The target is kinesin light chain from Rotaria magnacalcarata, possibly a single domain of the protein.

Target sequence: MLNKCLETQKRSLPDDHPSLVATYSHITLGLSKLHRYSEAFDIGMKALDIATKQLGDEHEQTCYLRAMLKLIADQMELH

Starting binder sequence: SRRERVIAFLKLIVLILKAVGDDPELLEEIEELLEELEENEDELEKVAERFRKIGAKNMDKIFDKTPKSKKMEFLEGYSVVLSIRSSQ

A model of the two together, with the target as the first chain:
């Protein structure tokens, strides 16, 4: 039931909506904590693209995503 | 609590800025936020708002100077601040 409700809500939002940036950022962080760095990088880069275009390069969410992607990239290199 | 997590995050930033020592004005700004939050239990949203303005300009620099062993802790603390929105 909850999973279907979440999927329905995702379908209701435009794929470039700013609220998706926060959601994708949270998922990116969670995957990074689980050491799932390739998946985290893919989602984080999508979030960064949306944030850059919709919020701007200097927006707090955009800055956060860049920092997080730097960590993810460093971890992928070490592994 | 979120307040305690934000206090811990600001303390981490103070430690990093003191260790690096190259931006005393930023250190003063962060110390002011920490003092405000420690002295006033009802100011979490106001401190978070003020920090987000500082963070948009400075957090890449602070993150780069954060020790590798602490970078995830930094991101977790920053995430808490970003999740705190102005009251209704």
């Amino acid at each position: 039931m909850l999973n279907k409700c979440l999927e329905t809500q995702k379908r209701s939002l435009p794929d470039d909506h700013p609220s998706l940036v926060a959601t994708y950022s949270h998922i990116t962080l969670g995957l990074s904590k689980l050491h799932r760095y390739s998946e985290a990088f893919d989602i984080g880069m999508k979030a960064l693209d949306i944030a850059t275009k919709q919020l701007g390069d200097e927006h707090e969410q955009t800055c956060y995503l860049r920092a997080m992607l730097k960590l993810i990239a460093d971890q992928m290199e070490l592994h | 609590s979120r307040r305690e997590r934000v206090i811990a995050f600001l303390k981490l930033i103070v430690l990093i800025l003191k260790a690096v020592g190259d931006d005393p004005e930023l250190l003063e700004e962060i110390e002011e936020l920490l003092e405000e939050l420690e002295e006033n239990e009802d100011e979490l949203e106001k401190v978070a708002e003020r920090f987000r303005k500082i963070g948009a300009k400075n957090m890449d620099k602070i993150f780069d100077k954060t020790p590798k062993s602490k970078k995830m802790e930094f991101l977790e603390g920053y995430s808490v601040v970003l999740s705190i929105r102005s009251s209704q």

All structures here are computed, and every statement about binding is inferred from them rather than measured.

## Design 1

The starting minibinder, the first incumbent, receives Lys71→Arg and Glu76→Met in its fourth helix. Lys71 rests against target Leu71, and Glu76 forms a salt bridge with target Lys33. Predicted affinity is essentially unchanged, and the incumbent stays. Arg71 pairs with target Asp74, Met76 only grazes Lys33, and binder Phe63 gains contact with target Lys70. One salt bridge may simply offset the loss of another.

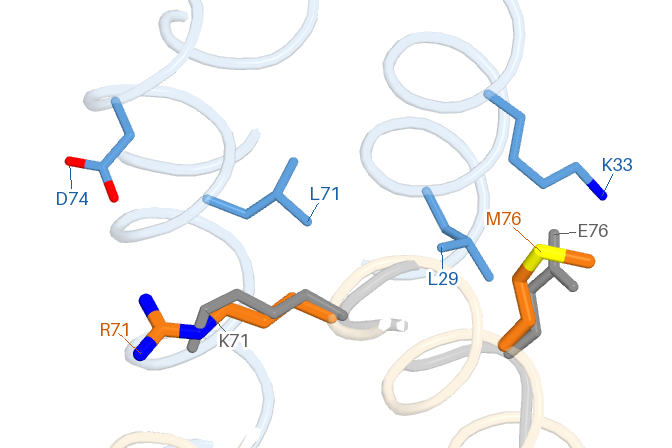
Lys71→Arg and Glu76→Met near target Lys33, Leu71 and Asp74, with old side chains gray, new ones orange and target residues blue. These views use one predicted model apiece and draw its polar contacts as dashes; the text goes by what most predictions agree on, which may be fewer bonds.

## Design 2

The binder mutations are Ala56→Val in helix 3 and Leu75→Arg in helix 4. Ala56 brushes target Glu58, Glu60 and Cys63. Leu75 nestles among target Tyr64, Ala67, Met68 and Leu71, with a backbone hydrogen bond to Tyr64. Predicted affinity is lower, and no reliable complex emerges. Burying a charge in that hydrophobic patch is a likely cost, though the valine may contribute.

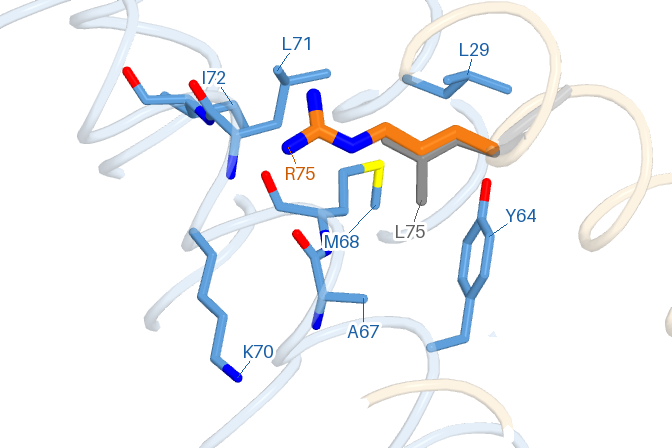
Leu75→Arg, laid onto the earlier pose, among target Tyr64, Ala67, Met68 and Leu71.

## Design 3

Arg52→His and Tyr78→Ser alter both helices. Binder Arg52 makes a salt bridge with target Glu60, while binder Tyr78 lies against target Tyr64. The pair lowers predicted affinity and leaves the binder's placement uncertain. Histidine is short and mostly neutral, and serine has no ring, so both interactions probably suffer.

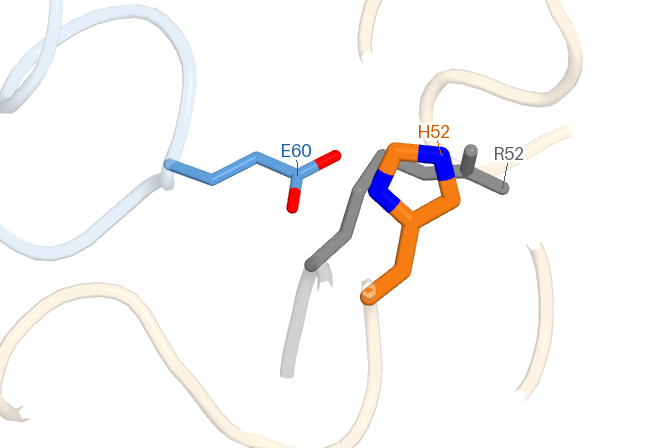
Arg52→His beside target Glu60.

## Design 4

Tyr78→Ser is now paired with Leu82→Met. Both original binder residues touch target Tyr64, and Leu82 also meets target Glu60. Predicted affinity falls, with no dependable binding geometry. A small serine and a flexible methionine may cover the target's ring poorly.

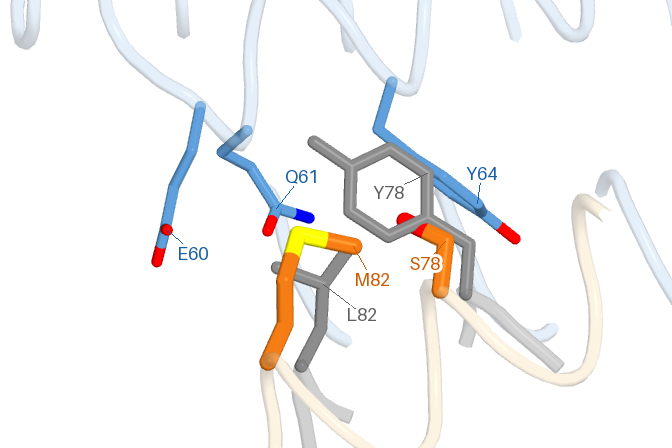
Leu82→Met and Tyr78→Ser near target Glu60, Gln61 and Tyr64.

## Design 5

The same two binder neighbors of target Tyr64 change through Tyr78→Phe and Leu82→Tyr. The design has lower predicted affinity, and its docking is unresolved. Phenylalanine removes only a hydroxyl, whereas tyrosine at 82 adds considerable bulk beside target Glu60. Crowding is plausible, but the two effects cannot be separated.

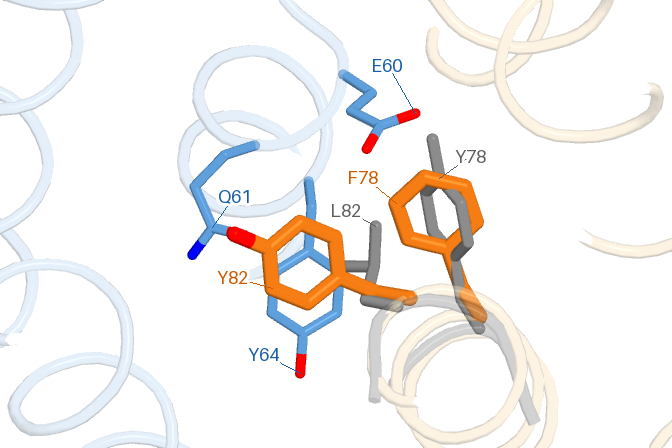
Leu82→Tyr and Tyr78→Phe near target Glu60, Gln61 and Tyr64.

## Design 6

Lys71→Tyr and Leu75→Glu replace two binder residues that touch target Leu71, with Leu75 also spanning the hydrophobic patch around it. Predicted affinity drops, and the model finds no convincing arrangement. A carboxylate is costly to strip of water and would find little compensation on this greasy surface.

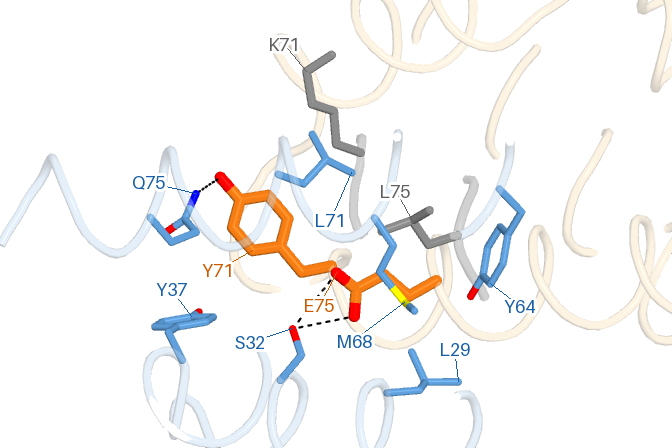
Leu75→Glu and Lys71→Tyr near target Tyr64, Met68, Leu71 and Gln75.

## Design 7

Helix 3 of the binder takes Asp60→Tyr and Phe63→Lys. Asp60 pairs with target Arg66, and Phe63 covers target Ala67. The result is lower predicted affinity, without a trustworthy pose. The mutations remove an acid and add a base opposite target Arg66 and Lys70, which probably spoils the charge match as well as the hydrophobic contact.

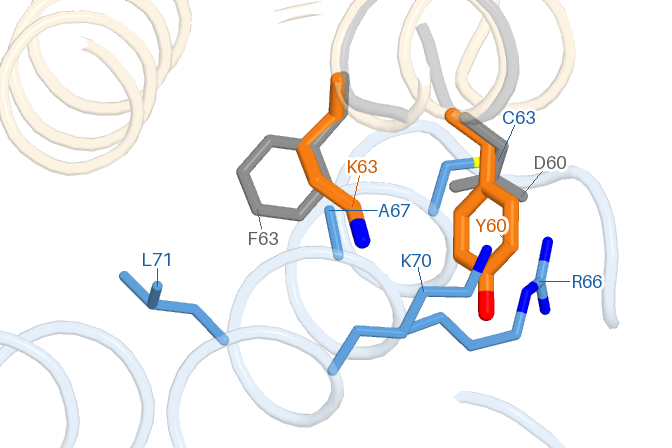
Asp60→Tyr and Phe63→Lys, laid onto the earlier pose, facing target Arg66, Ala67 and Lys70.

## Design 8

Glu28→Gly in helix 2 accompanies Tyr78→Phe. Binder Glu28 has no lasting contact with the target, and Tyr78 leans on target Tyr64. Predicted affinity is much higher, and this design becomes the incumbent. Phe78 touches target Cys63 as well as Tyr64, and binder Met59 also reaches Cys63. Gly28 stays off the interface.

Losing the hydroxyl may let the ring settle against a nonpolar surface. The same mutation fared poorly alongside Leu82→Tyr, however, so either that tyrosine masked a benefit or Gly28 matters indirectly.

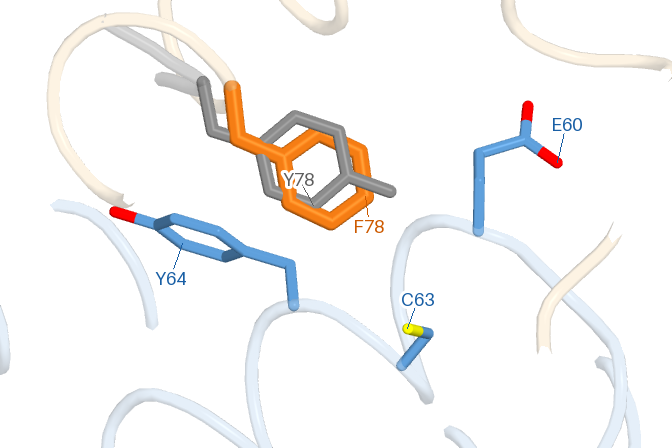
Tyr78→Phe near target Glu60, Cys63 and Tyr64.

## Design 9

The new incumbent receives Phe63→Arg and Glu76→Leu. Binder Phe63 contacts target Ala67 and Lys70, and binder Glu76 pairs with target Lys33. Predicted affinity falls sharply, and the complex is no longer well defined. Because design 1 tolerated losing Glu76, suspicion rests more on the arginine, which would bring a positive charge beside Lys70.

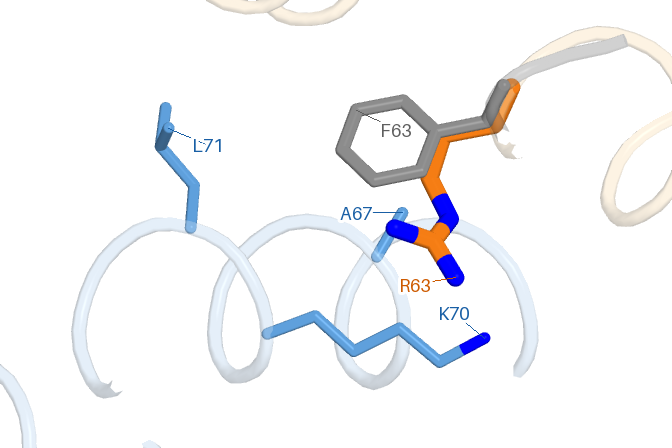
Phe63→Arg, laid onto the earlier pose, near target Ala67, Lys70 and Leu71.

## Design 10

Arg52→Tyr and Leu75→Phe put rings in place of the binder's salt bridge to target Glu60 and its leucine in the hydrophobic patch. Predicted affinity is far lower, with no credible docking. Tyrosine cannot supply the positive charge, and phenylalanine, although hydrophobic, may be the wrong shape for the space.

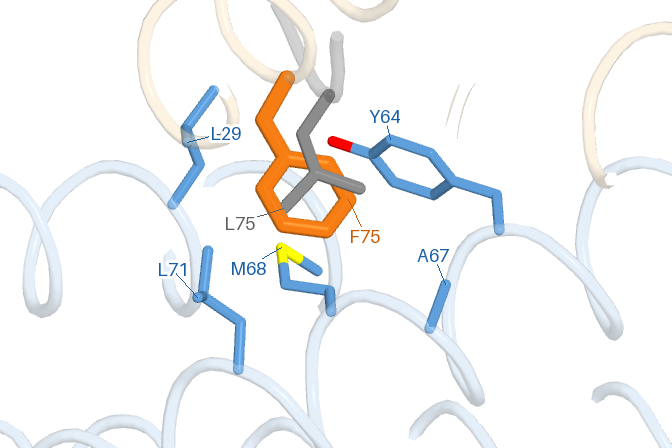
Leu75→Phe among target Tyr64, Ala67, Met68 and Leu71.

## Design 11

Met72→Leu is combined with the reversion Phe78→Tyr. Binder Met72 touches target Leu71, and Phe78 sits against target Cys63 and Tyr64. A large loss of predicted affinity follows, and the pose becomes uncertain. This fits a preference for a ring without a hydroxyl at 78, although the shorter, branched leucine could also be responsible.

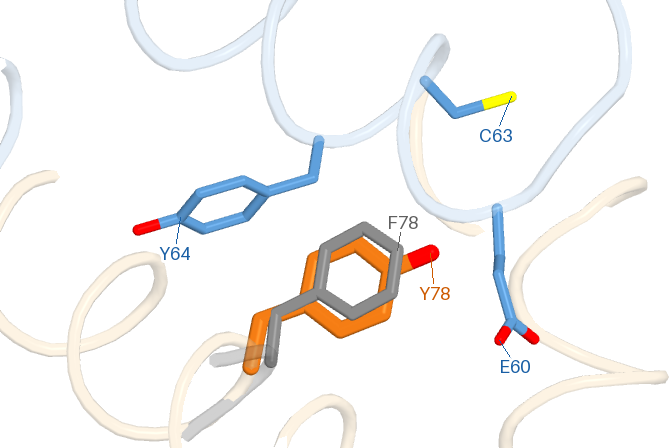
Phe78→Tyr near target Glu60, Cys63 and Tyr64.

## Design 12

The binder takes Met59→Gln and Glu76→Asp. Met59 contacts target Cys63, and Glu76 pairs with target Lys33. Predicted affinity is lower. Asp76 keeps the salt bridge, but Gln59 only skims target Glu60 and Cys63. The likelier cost is the exchange of a nonpolar side chain for an amide that prefers water.

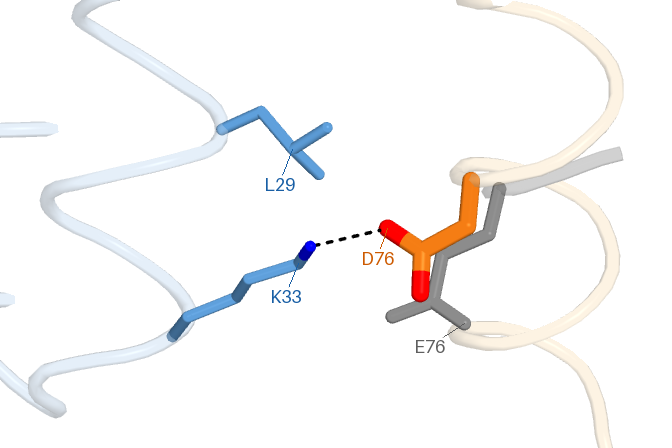
Glu76→Asp near target Leu29 and Lys33.

## Design 13

Phe78→Tyr now comes with Leu82→Met. Both binder positions adjoin target Tyr64, with Phe78 also on Cys63 and Leu82 on Glu60. Predicted affinity is much lower, and no clear binding mode appears. A second setback with the hydroxyl restored strengthens the case for phenylalanine, but Met82 also appeared in a weaker design earlier.

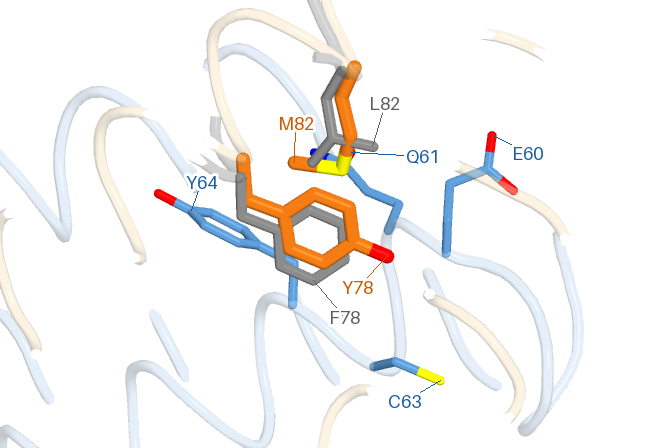
Leu82→Met and Phe78→Tyr near target Glu60, Cys63 and Tyr64.

## Design 14

Ile30→Val lies in the binder's second helix and Lys70→Gln in a loop. Neither original residue consistently touches the target. Predicted affinity rises, and the design takes over as incumbent. The new residues also remain off the interface, and binder Ser79 loses its packing against target Tyr64. These contacts do not explain the gain.

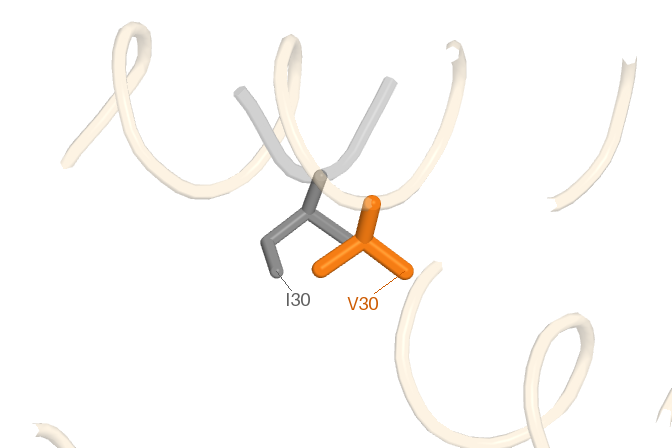
Ile30→Val, with no target residue close enough to draw.

## Design 15

The mutations are Arg52→Glu and Met72→Tyr. Binder Arg52 pairs with target Glu60, and in this incumbent Met72 lies against target Ser32 and Lys33. Predicted affinity drops steeply. Tyr72 reaches target Leu29, Ser32, Lys33 and Leu71 and hydrogen-bonds to Ser32, but Glu52 puts a negative charge next to Glu60.

Binder Phe78 and Ser79 gain contacts, while Ala56 slips off Glu60 and Met59 off target Tyr64 and Ala67. Turning attraction into repulsion probably outweighs anything the tyrosine adds.

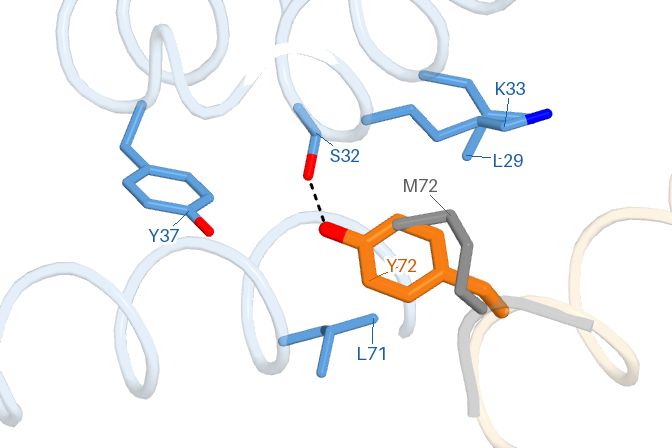
Met72→Tyr near target Leu29, Ser32, Lys33 and Leu71.

## Design 16

Ile7→Val in helix 1 and Asp42→Asn in a loop change binder residues with no persistent target contact. Predicted affinity holds about level, so the incumbent remains. Neither replacement engages the target, consistent with conservative changes outside the interface having little effect.

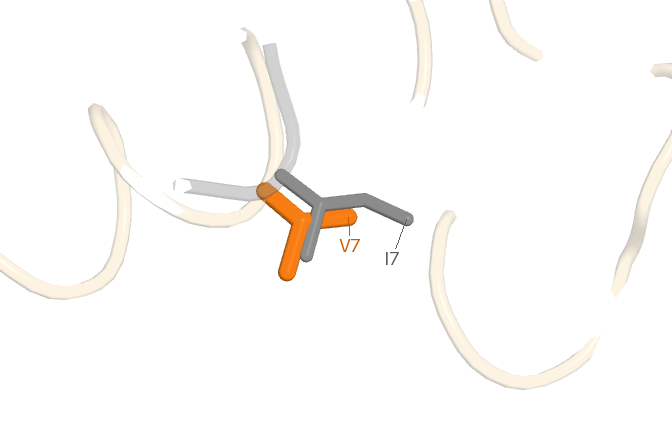
Ile7→Val, with no target residue near enough to show.

## Design 17

Phe51→Tyr and Ala56→Gly both fall in the binder's third helix. Phe51 makes no regular contact with the target, while Ala56 now presses on target Glu60. Predicted affinity is higher, making this the incumbent. Tyr51 stays clear of the target, and Gly56 lightly touches target Glu60 and Cys63. Removing the methyl may ease the helix's approach, but Tyr51 could instead act through the binder's fold.

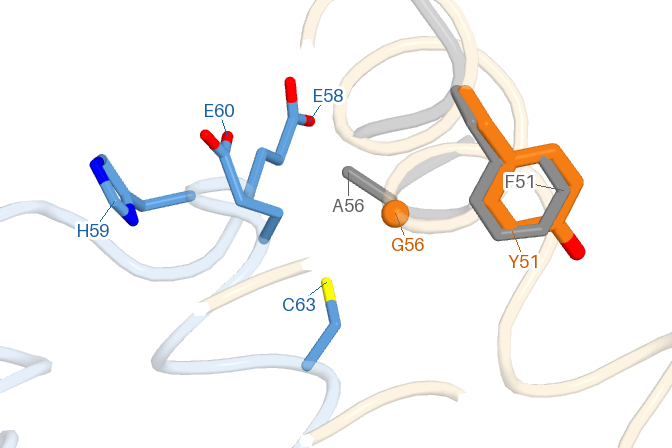
Ala56→Gly and Phe51→Tyr, with target Glu58, His59, Glu60 and Cys63.

## Design 18

Helix 4 of the binder receives Ser79→Phe and Leu82→Glu. Ser79 grazes target Leu29 and Tyr64, and Leu82 rests on target Glu60 and Tyr64. Predicted affinity is far lower, and the binder shifts. Phe79 contacts target Ser25, Gln61, Tyr64 and Leu65, while Glu82 hydrogen-bonds to Gln61 but lies near the like-charged Glu60.

Binder Met59 and Asp60 gain backbone hydrogen bonds to Tyr64, yet Arg52 loses its salt bridge, Met59 leaves target Cys63, and binder Arg5 approaches target Lys33. Added bulk and repulsion probably force a less complementary fit.

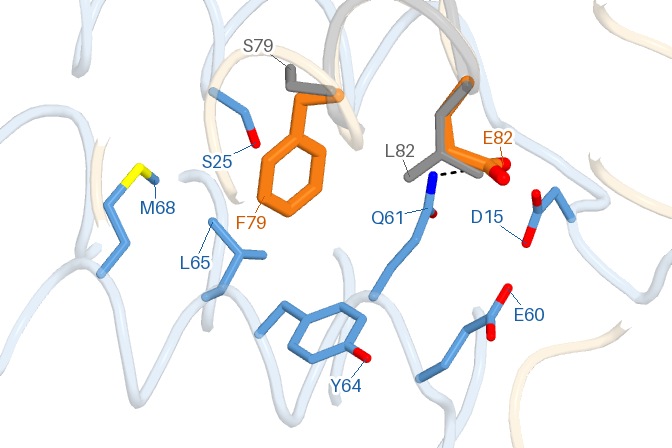
Ser79→Phe and Leu82→Glu, with the old binder laid onto the new pose, near target Ser25, Glu60, Gln61 and Tyr64.

## Design 19

Met59→Gln is paired with Asp60→Gly. Binder Met59 now spans target Cys63, Tyr64 and Ala67, and binder Asp60 forms a salt bridge with target Lys70. Predicted affinity declines greatly, leaving no reliable pose. Hydrophobic packing and a charge pair are probably lost together, and glycine may also loosen the helix.

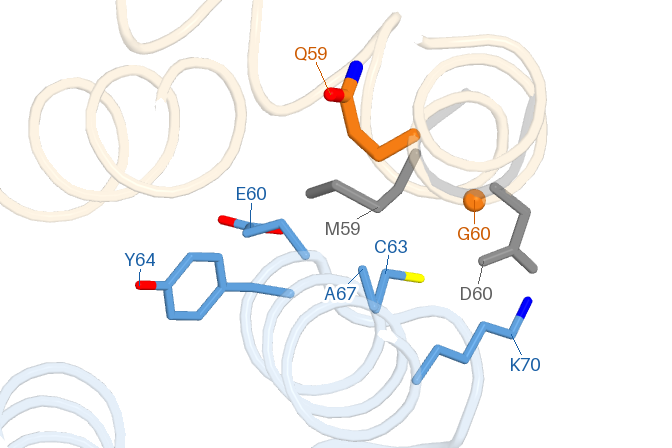
Met59→Gln and Asp60→Gly near target Cys63, Tyr64, Ala67 and Lys70.

## What the target asks of a binder

Design 17 is the best overall, with a confidently modelled interface and much higher predicted affinity than the start. It carries Glu28→Gly, Ile30→Val, Phe51→Tyr, Ala56→Gly, Lys70→Gln and Tyr78→Phe.

Final binder sequence: SRRERVIAFLKLIVLILKAVGDDPELLGEVEELLEELEENEDELEKVAERYRKIGGKNMDKIFDKTPKSQKMEFLEGFSVVLSIRSSQ

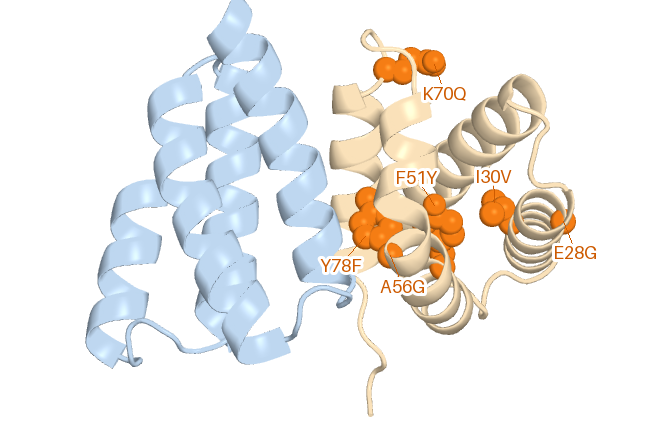
The final complex, with the target pale blue, the binder pale orange and side chains that differ from the start as orange spheres.

The predictions favor a closely fitted nonpolar center on binder helices 3 and 4. Leu75 sits among target Tyr64, Ala67, Met68 and Leu71. Binder Met59, Phe78 and Leu82 surround Tyr64, Phe63 covers Ala67, and Met72 lies on target Ser32 and Lys33. Phenylalanine appears preferable to tyrosine at 78, and a very small residue seems to suit 56.

Around this center, they favor complementary charges: binder Arg52 and Lys53 against target Glu60, and binder Asp60 and Asp64 against target Lys70. Binder Glu76 pairs with target Lys33, though that bridge seems more dispensable.

The designs with lower predicted affinity warn against acids near target Glu60, bases at binder position 63, glutamine at 59, charge or extra bulk at 75, and replacing Leu82. Every mutation was tested with a partner, so these preferences remain inferences rather than isolated effects.